Designing a nanobody against an ASCH domain-containing protein

The chemical problem at this site is that greasy and charged groups lie side by side. Leucines and a tyrosine on the target's helices offer nonpolar surface, but arginines and glutamates surround them, and a nearby loop mixes acids with glycines. A binder must cover this surface while paying for any charge it takes out of water.

Target sequence: MWPRIDGLRSLALGTPGELRARLNSLVLAGAKTATAGLTDEYAEEGEELEHVGERLALVDDHDAPVGVVEVTGVDVVRFAEVPWDFARSEGEGDRSIEEWRAGHAAYWARVGTPVTDDSQIVCVRFRLVSARG

Starting nanobody: QVQLVESGGGLVQAGGSLRLSCAASRSIFHRAVVGWYRQAPGKQRELVADITIDVVTKYADSVKGRFTIARDNAKNTAYLQMNSLKPEDTAVYYCNARDLFYGLFDLWGQGTQVTVSS

Predicted structure:
Amino acid sequence: MWPRIDGLRSLALGTPGELRARLNSLVLAGAKTATAGLTDEYAEEGEELEHVGERLALVDDHDAPVGVVEVTGVDVVRFAEVPWDFARSEGEGDRSIEEWRAGHAAYWARVGTPVTDDSQIVCVRFRLVSARG
Amino acid sequence: QVQLVESGGGLVQAGGSLRLSCAASRSIFHRAVVGWYRQAPGKQRELVADITIDVVTKYADSVKGRFTIARDNAKNTAYLQMNSLKPEDTAVYYCNARDLFYGLFDLWGQGTQVTVSS
Repeated sequence: MWPRIDGLRSLALGTPGELRARLNSLVLAGAKTATAGLTDEYAEEGEELEHVGERLALVDDHDAPVGVVEVTGVDVVRFAEVPWDFARSEGEGDRSIEEWRAGHAAYWARVGTPVTDDSQIVCVRFRLVSARG
Repeated sequence: QVQLVESGGGLVQAGGSLRLSCAASRSIFHRAVVGWYRQAPGKQRELVADITIDVVTKYADSVKGRFTIARDNAKNTAYLQMNSLKPEDTAVYYCNARDLFYGLFDLWGQGTQVTVSS
């Protein structure tokens, strides 16, 4: 189970270190309003999907909250069918859905959780509620 | 294919200024964190400054207030403006361009000598 911070499910983006810090800064700047996860990770952690209206604690490498987001949408789609409007909302600089898929396939392969076209992607949309210093 | 094109080094008196440039192809630059590292003889390579595609900057404490990193995304070029140079700034300066999000590349320039005389 993912940590609960002040009663909120934690949102730990990317891998620890520079990537997480960068992804967090995009959320805090309002440039990143979505994140993609794998259904297999939720199953392994014993976690249900997020729900619309749920608040999540955005955390750093020490599980310290750096902000709070509120979930505005949750969809599960095949990797090959992730829509561009979602990919663009991730705020990670992709210029097309093809770039997003190539980049995420490479990322997930590197972290040991490779995907195929049929892999189930949890597409979580959110908005920033508050920043914490 | 040429990956990173560096320019702008040289010899300058203490208190002077230099501007380093680093250019890459559009396919590299549009997603890169671009930065400069420096290495003086007998020292480890250290970060000087870097800049994200959305212009978030980070500086080493030793250069803060004196150096400015910037990027011109239309020209696929980053710049390091180095003002108020000190003899301690003497080093080889290396441009680095890397894909932070996916790890698709991590590229280094050949290095540019900066020498600051007293």

Numbering is sequential along each chain, with no antibody scheme. Structures and outcomes alike are computed, not measured, and each effect comes from comparing predicted interfaces. Every candidate alters the baseline, the best design so far, and every change is in the binder.

1. R31H+R98T+F101W alters CDR1 and CDR3. R31 forms salt bridges with target D94 and E99, R98 pairs with target E18, and F101 lies against target L19, R22, L23, L26 and E92. The candidate is predicted to fall far below the baseline. No reliable pose emerges. Losing two positive charges while enlarging a packed ring could explain this, but the changes cannot be separated.

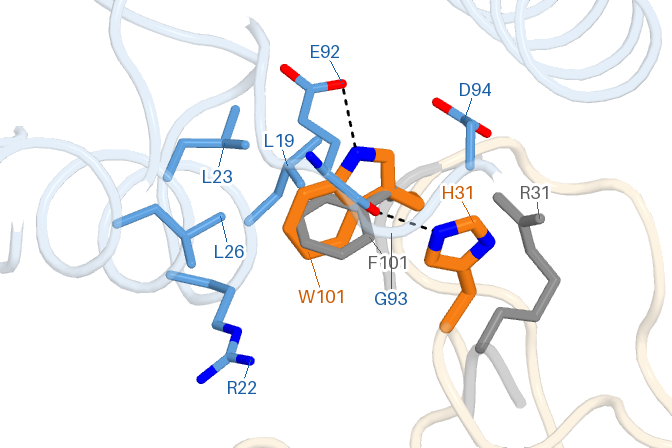
F101W and R31H near target L19, L23, L26 and D94, with old side chains gray, new ones orange and target residues blue. Here and below, any dashes link polar atoms that lie close in one sampled model; the text counts only contacts that most of the models share.

2. D54A+Y102L removes two polar groups. D54 in CDR2 pairs with target R22, while Y102 in CDR3 hydrogen-bonds to target D94 and H104 and rests on G103. The predicted effect on binding is strongly negative. The binder has no dependable placement, perhaps because polar anchors disappear at both sides of the site.

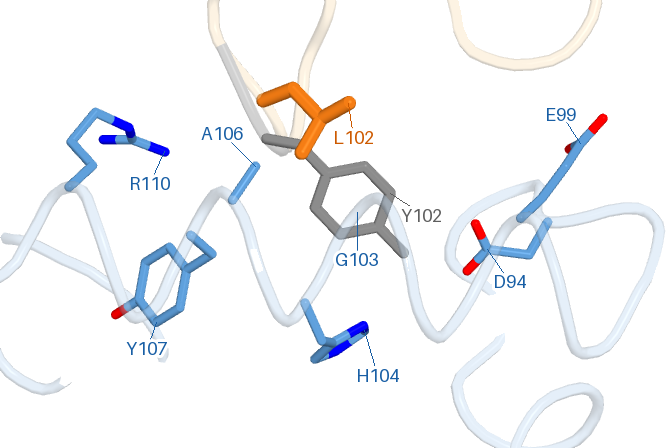
Y102L near target D94, G103, H104 and Y107.

3. D54A+T57A trims CDR2, where D54 bridges to target R22 and T57 has no lasting contact. This binder should bind far less avidly than the baseline. Again the pose is uncertain. Both candidates with D54A give up a salt bridge without adding anything near R22, a plausible shared cause.

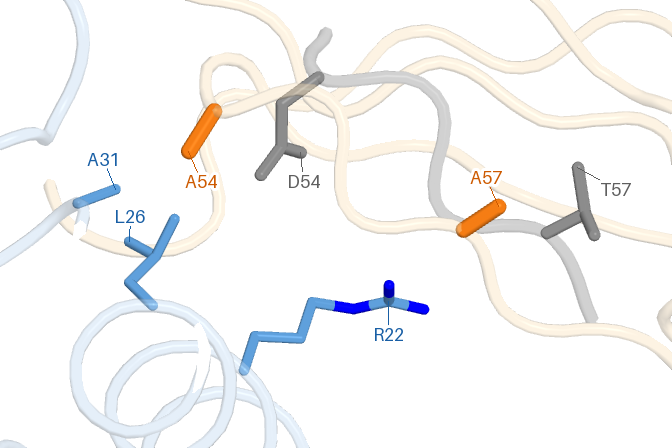
D54A and T57A with target R22, L26 and A31.

4. R26L+L100S changes R26 in CDR1, close to the like charge of target R95, and L100 in CDR3, which covers target E18, L19 and R22. Predicted binding is sharply reduced, and no trustworthy pose remains. Any relief from repulsion may be outweighed by losing nonpolar cover on the helix.

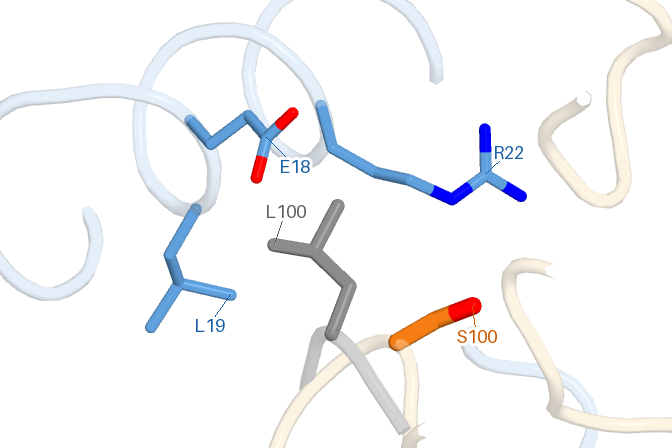
L100S near target E18, L19 and R22.

5. T52F+D54A+T57A lies wholly in CDR2. T52 hydrogen-bonds to and leans on target R22, D54 pairs with that arginine, and T57 has no regular partner. Introducing the set raises predicted affinity, and it becomes the baseline. F52 spans target R22 and L26, while neither alanine makes steady contact. Binder S27 gains a hydrogen bond to target R95, and binder R31 loses its bridge to target E99. Only T52F distinguishes this candidate from candidate 3, so the ring earns the credit in this background, probably by covering the arginine and leucine together.

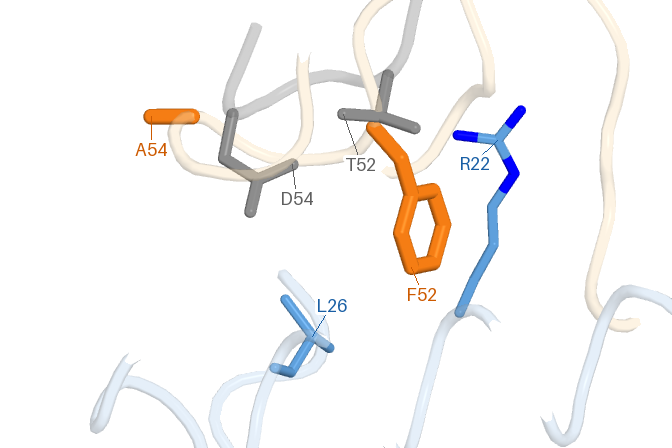
T52F and D54A near target R22 and L26.

6. F52Y+L100F enlarges F52, on target R22 and L26, and L100, on target E18, L19 and R22. The candidate is predicted to underperform the baseline. Both new residues keep the same partners, so the contacts do not explain the loss.

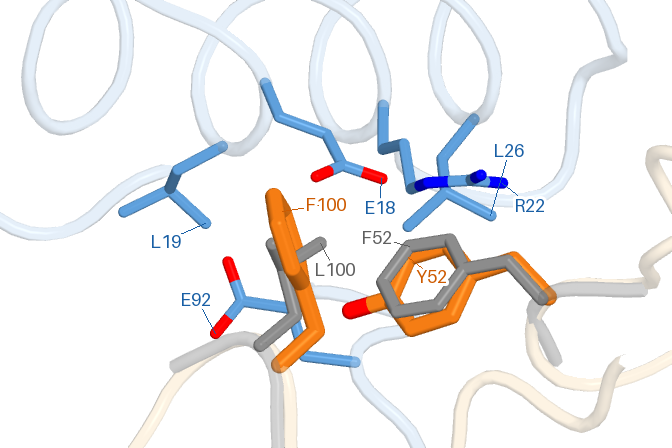
L100F and F52Y with target E18, L19, R22 and L26.

7. V33Y+Y102D changes V33 in CDR1, which touches target R22, and Y102, which now lies on target G103 and Y107 and hydrogen-bonds to the G103 backbone. The computed effect on binding is negative. Y33 still meets R22, but D102 reaches only target A106, and binder I53 leaves target L26. A short, charged side chain probably covers the helix around G103 poorly.

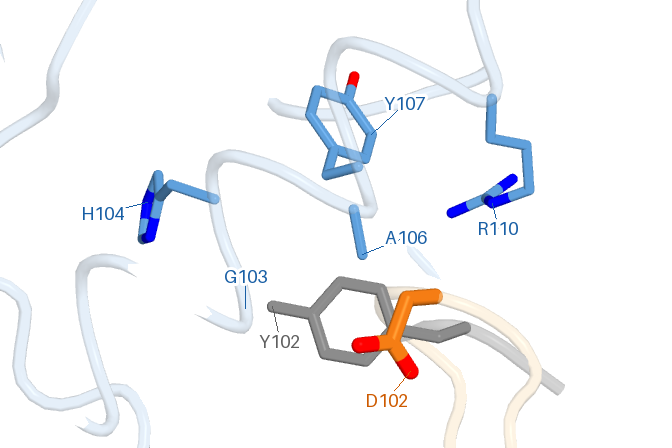
Y102D near target G103, A106 and Y107.

8. R31L+V56L changes R31, which rests on target G93 and pairs with D94, and V56 in CDR2, which touches target S25. This binder should bind less avidly than the baseline. L31 keeps G93 but cannot form the salt bridge. L56 extends to target L26 while binder I53 loses that contact. The missing charge or the rearranged packing could be responsible.

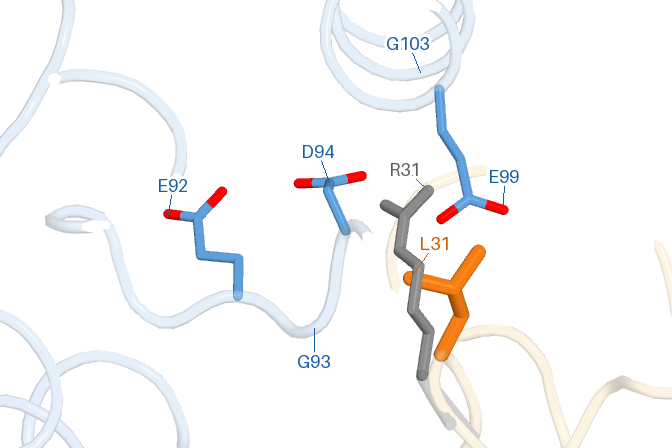
R31L near target E92, G93 and D94.

9. R31S+V56I+Y102F revisits R31 on target G93 and D94, V56 on target S25, and Y102 on target G103 and Y107. Predicted binding is about unchanged, and the baseline stays. S31 touches only G93, I56 loses steady contact, and F102 gives up a hydrogen bond but adds target A106. Neither the D94 salt bridge nor the tyrosine hydroxyl seems indispensable, although gains and losses may cancel.

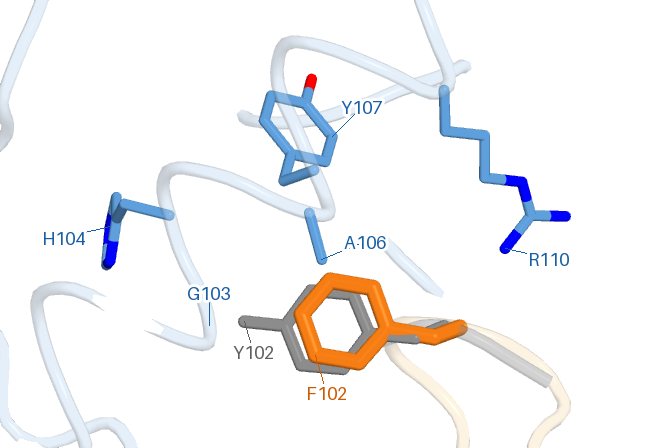
Y102F near target G103, A106 and Y107.

10. F52E+K58Y changes F52, lying across target R22 and L26, and K58 in CDR2, whose positive charge sits near R22. Introducing the pair greatly lowers predicted affinity, leaving no settled pose. An acid might seem a natural partner for R22, but it probably cannot replace a ring against L26. The part played by K58Y is unknown.

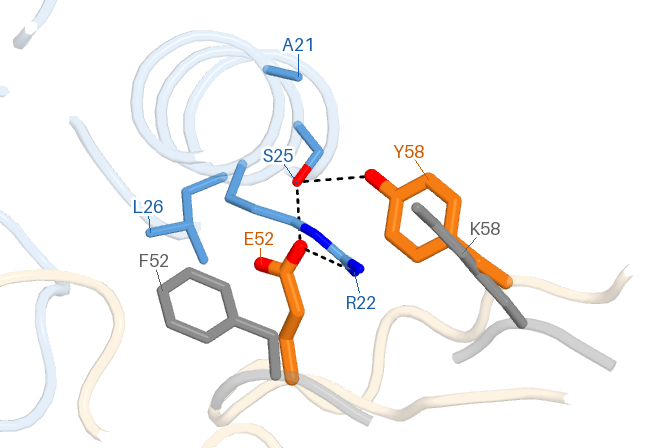
F52E and K58Y near target R22, S25 and L26.

11. F52Y+Y102L adds a hydroxyl to the ring on target R22 and L26 and replaces the tyrosine on target G103 and Y107. The candidate is predicted to outperform the baseline by a wide margin, and both changes carry forward. Y52 keeps its partners, and L102 covers target G103, A106 and Y107. Binder F101 shifts from target L23 and E92 toward G103, H104 and Y107. A compact leucine may let CDR3 settle against this helix. Yet each change has appeared in a losing candidate, so context matters and neither earns sole credit.

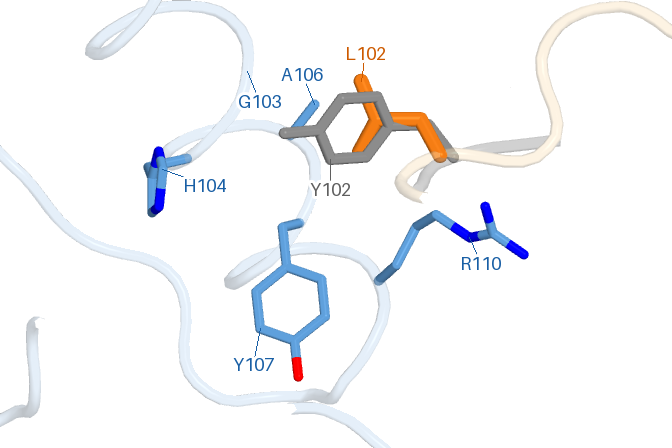
Y102L with target G103, H104, A106 and Y107.

12. Y52W+V55L+F101N changes Y52 on target R22 and L26, V55 in CDR2 on target A31, and F101 on target L19, G103, H104 and Y107. The predicted effect on binding is strongly negative. W52 adds target L23, but L55 loses A31. N101 retains only L19 and hydrogen-bonds to target R110. Those bonds probably cannot repay the loss of a ring bridging two helices.

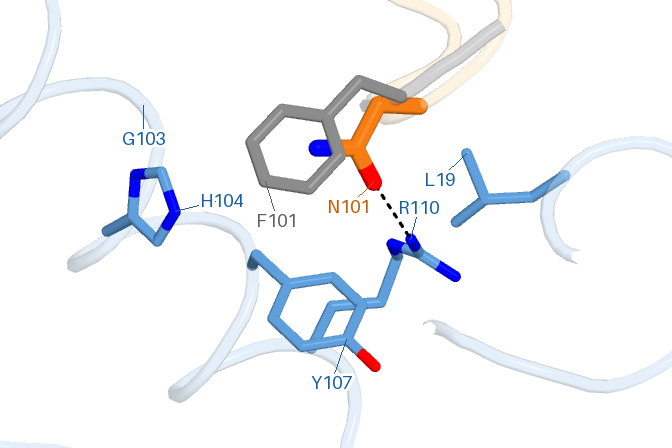
F101N near target L19, H104, Y107 and R110.

13. F101Q+L102D makes the CDR3 tip polar, where F101 spans target L19, G103, H104 and Y107 and L102 covers target G103, A106 and Y107. This binder should bind far less avidly than the baseline. Q101 hydrogen-bonds to target E92 and R110, D102 loses Y107, and binder R31 lets go of target G93 and D94. Again, polar bonds appear a poor exchange for nonpolar packing.

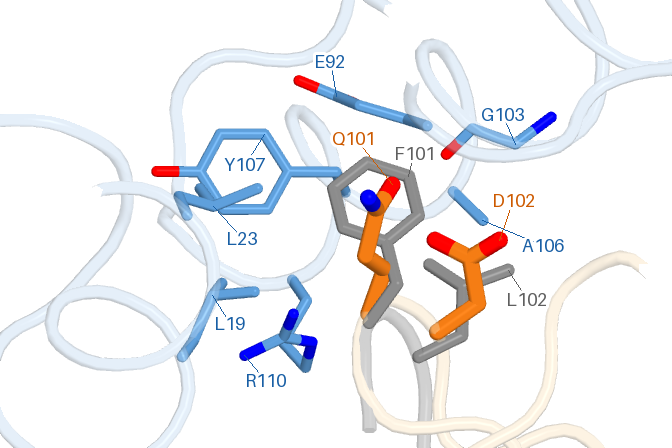
F101Q and L102D with target L19, E92, A106, Y107 and R110.

14. D50Y+L102E changes D50 in CDR2, now paired with target R22, and L102 on target G103, A106 and Y107. Predicted binding is greatly reduced, with no credible pose. Breaking the salt bridge and putting an acid on a largely nonpolar patch are both plausible costs.

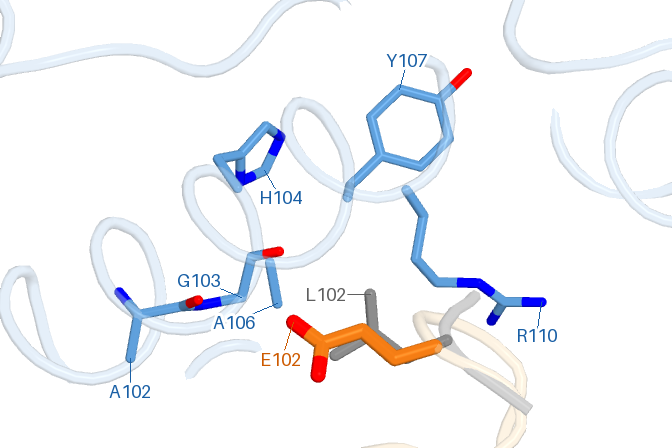
L102E laid onto the baseline's pose, near target G103, A106 and Y107.

15. A32S+Y52L+I53G changes A32 in CDR1, which has no stable contact, Y52 on target R22 and L26, and I53 in CDR2 on target E92 and G93. Introducing the set sharply lowers predicted affinity. L52 keeps both partners, but S32 and G53 hold no steady contact, and binder V55 leaves target A31. Glycine removes packing and may loosen CDR2, while leucine may cover less than a ring.

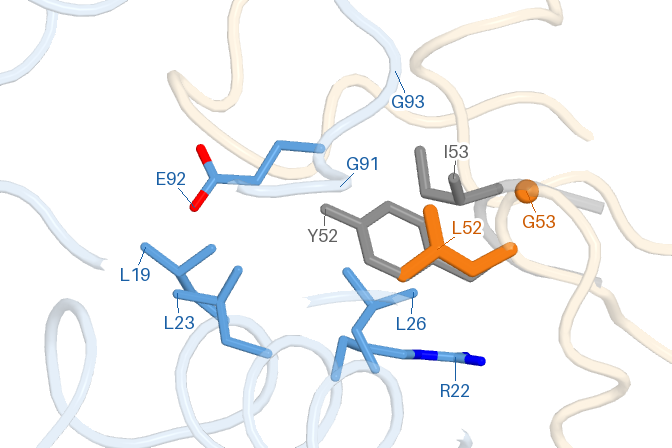
Y52L and I53G near target R22, L26, E92 and G93.

16. R31K+I53P+F105Y changes R31, which lies along target G93, D94 and E99 and pairs with D94, I53 on target E92 and G93, and F105 in CDR3, which has no regular partner. The candidate is predicted to trail the baseline by far. Its placement is unresolved. Lysine preserves the charge, so proline's constraint on the backbone is a reasonable but unproven suspect.

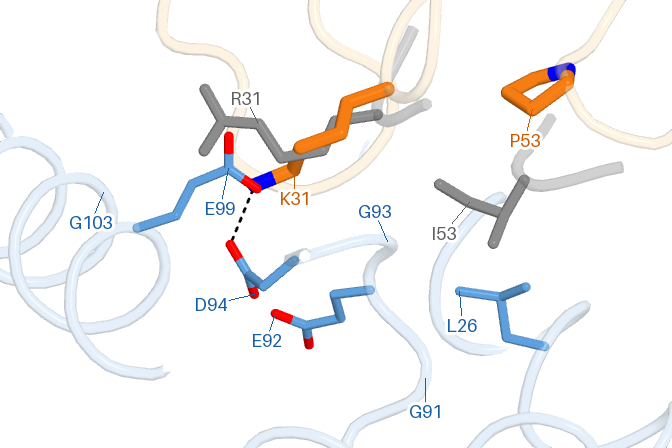
R31K and I53P near target E92, G93, D94 and E99.

17. Y52F+L100V removes the hydroxyl from the ring on target R22 and L26 and shortens L100, which touches target E18, L19 and R22. The computed effect on binding is positive, and this becomes the baseline. F52 keeps its partners, while V100 touches only E18. Binder R31 gains a hydrogen bond to the backbone of target E92, and binder F101 returns to E92, leaving target G103, H104 and Y107. A smaller but still nonpolar residue at 100 may let its neighbours settle, though neither change is isolated.

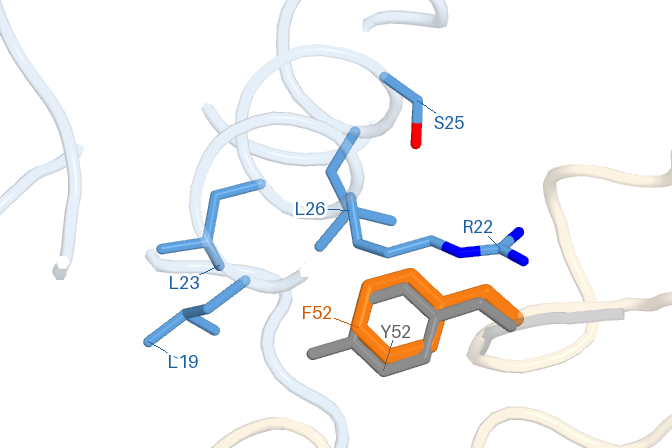
Y52F near target L19, R22, L23 and L26.

18. R31K+F52W changes R31, which bonds to the target E92 backbone, rests on G93 and D94 and pairs with D94, and F52 on target R22 and L26. This binder should bind less avidly than the baseline. K31 keeps the salt bridge but loses the backbone bond. W52 adds target L23, and binder F101 swings from target E92 back to G103, H104 and Y107. Lysine's more limited hydrogen bonding or tryptophan's bulk may be the cost.

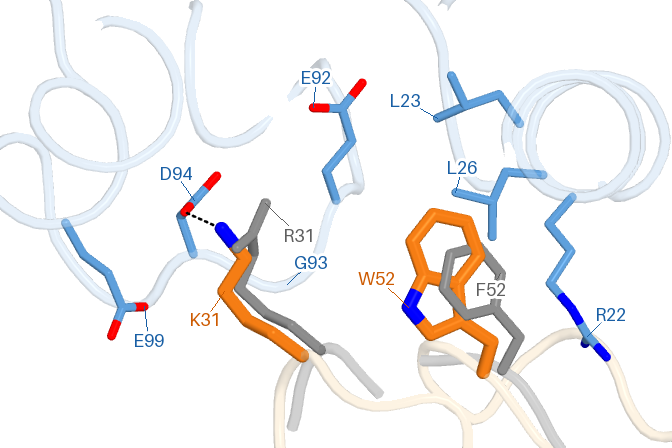
R31K and F52W with target R22, L23, L26, E92 and D94.

The best design is candidate 17, which carries T52F+D54A+T57A+L100V+Y102L relative to the start. It is predicted to bind far better than the starting nanobody, with a confidently modelled interface.

Final sequence: QVQLVESGGGLVQAGGSLRLSCAASRSIFHRAVVGWYRQAPGKQRELVADIFIAVVAKYADSVKGRFTIARDNAKNTAYLQMNSLKPEDTAVYYCNARDVFLGLFDLWGQGTQVTVSS

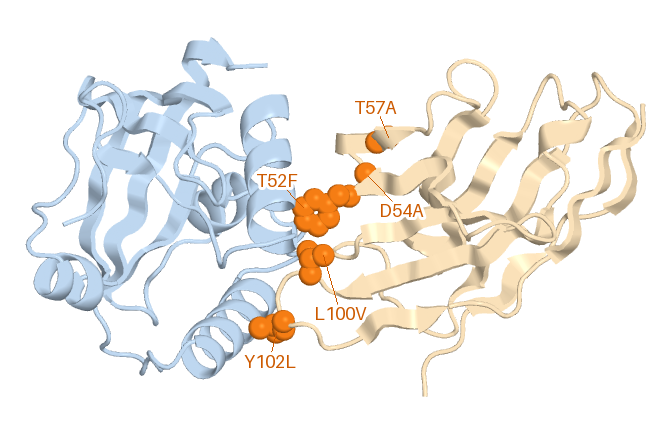
The final complex, with the target pale blue, the binder pale orange and side chains that differ from the start as orange spheres.

The predictions favor a nonpolar centre with charged partners around it. The best-supported choice is an aromatic ring at binder position 52, across target R22 and L26, with phenylalanine in the best design. That design also has F101 on target L19 and L23, L102 on target A106 and Y107, a small nonpolar V100 at target E18, and I53 against target L26, E92 and G93. Around them, binder D50 pairs with target R22, R98 with target E18, and R31 with target D94, while binder S27 and H30 hydrogen-bond to target R95.

The predictions disfavor acids at binder positions 52 and 102, polar residues at 100 and 101, glycine or proline at 53, and giving up D54 without a ring at 52. Extra bulk, such as tryptophan at 52 or phenylalanine at 100, appears only in losing candidates. Because the changes come in sets, these preferences are inferences that depend on the neighbouring residues.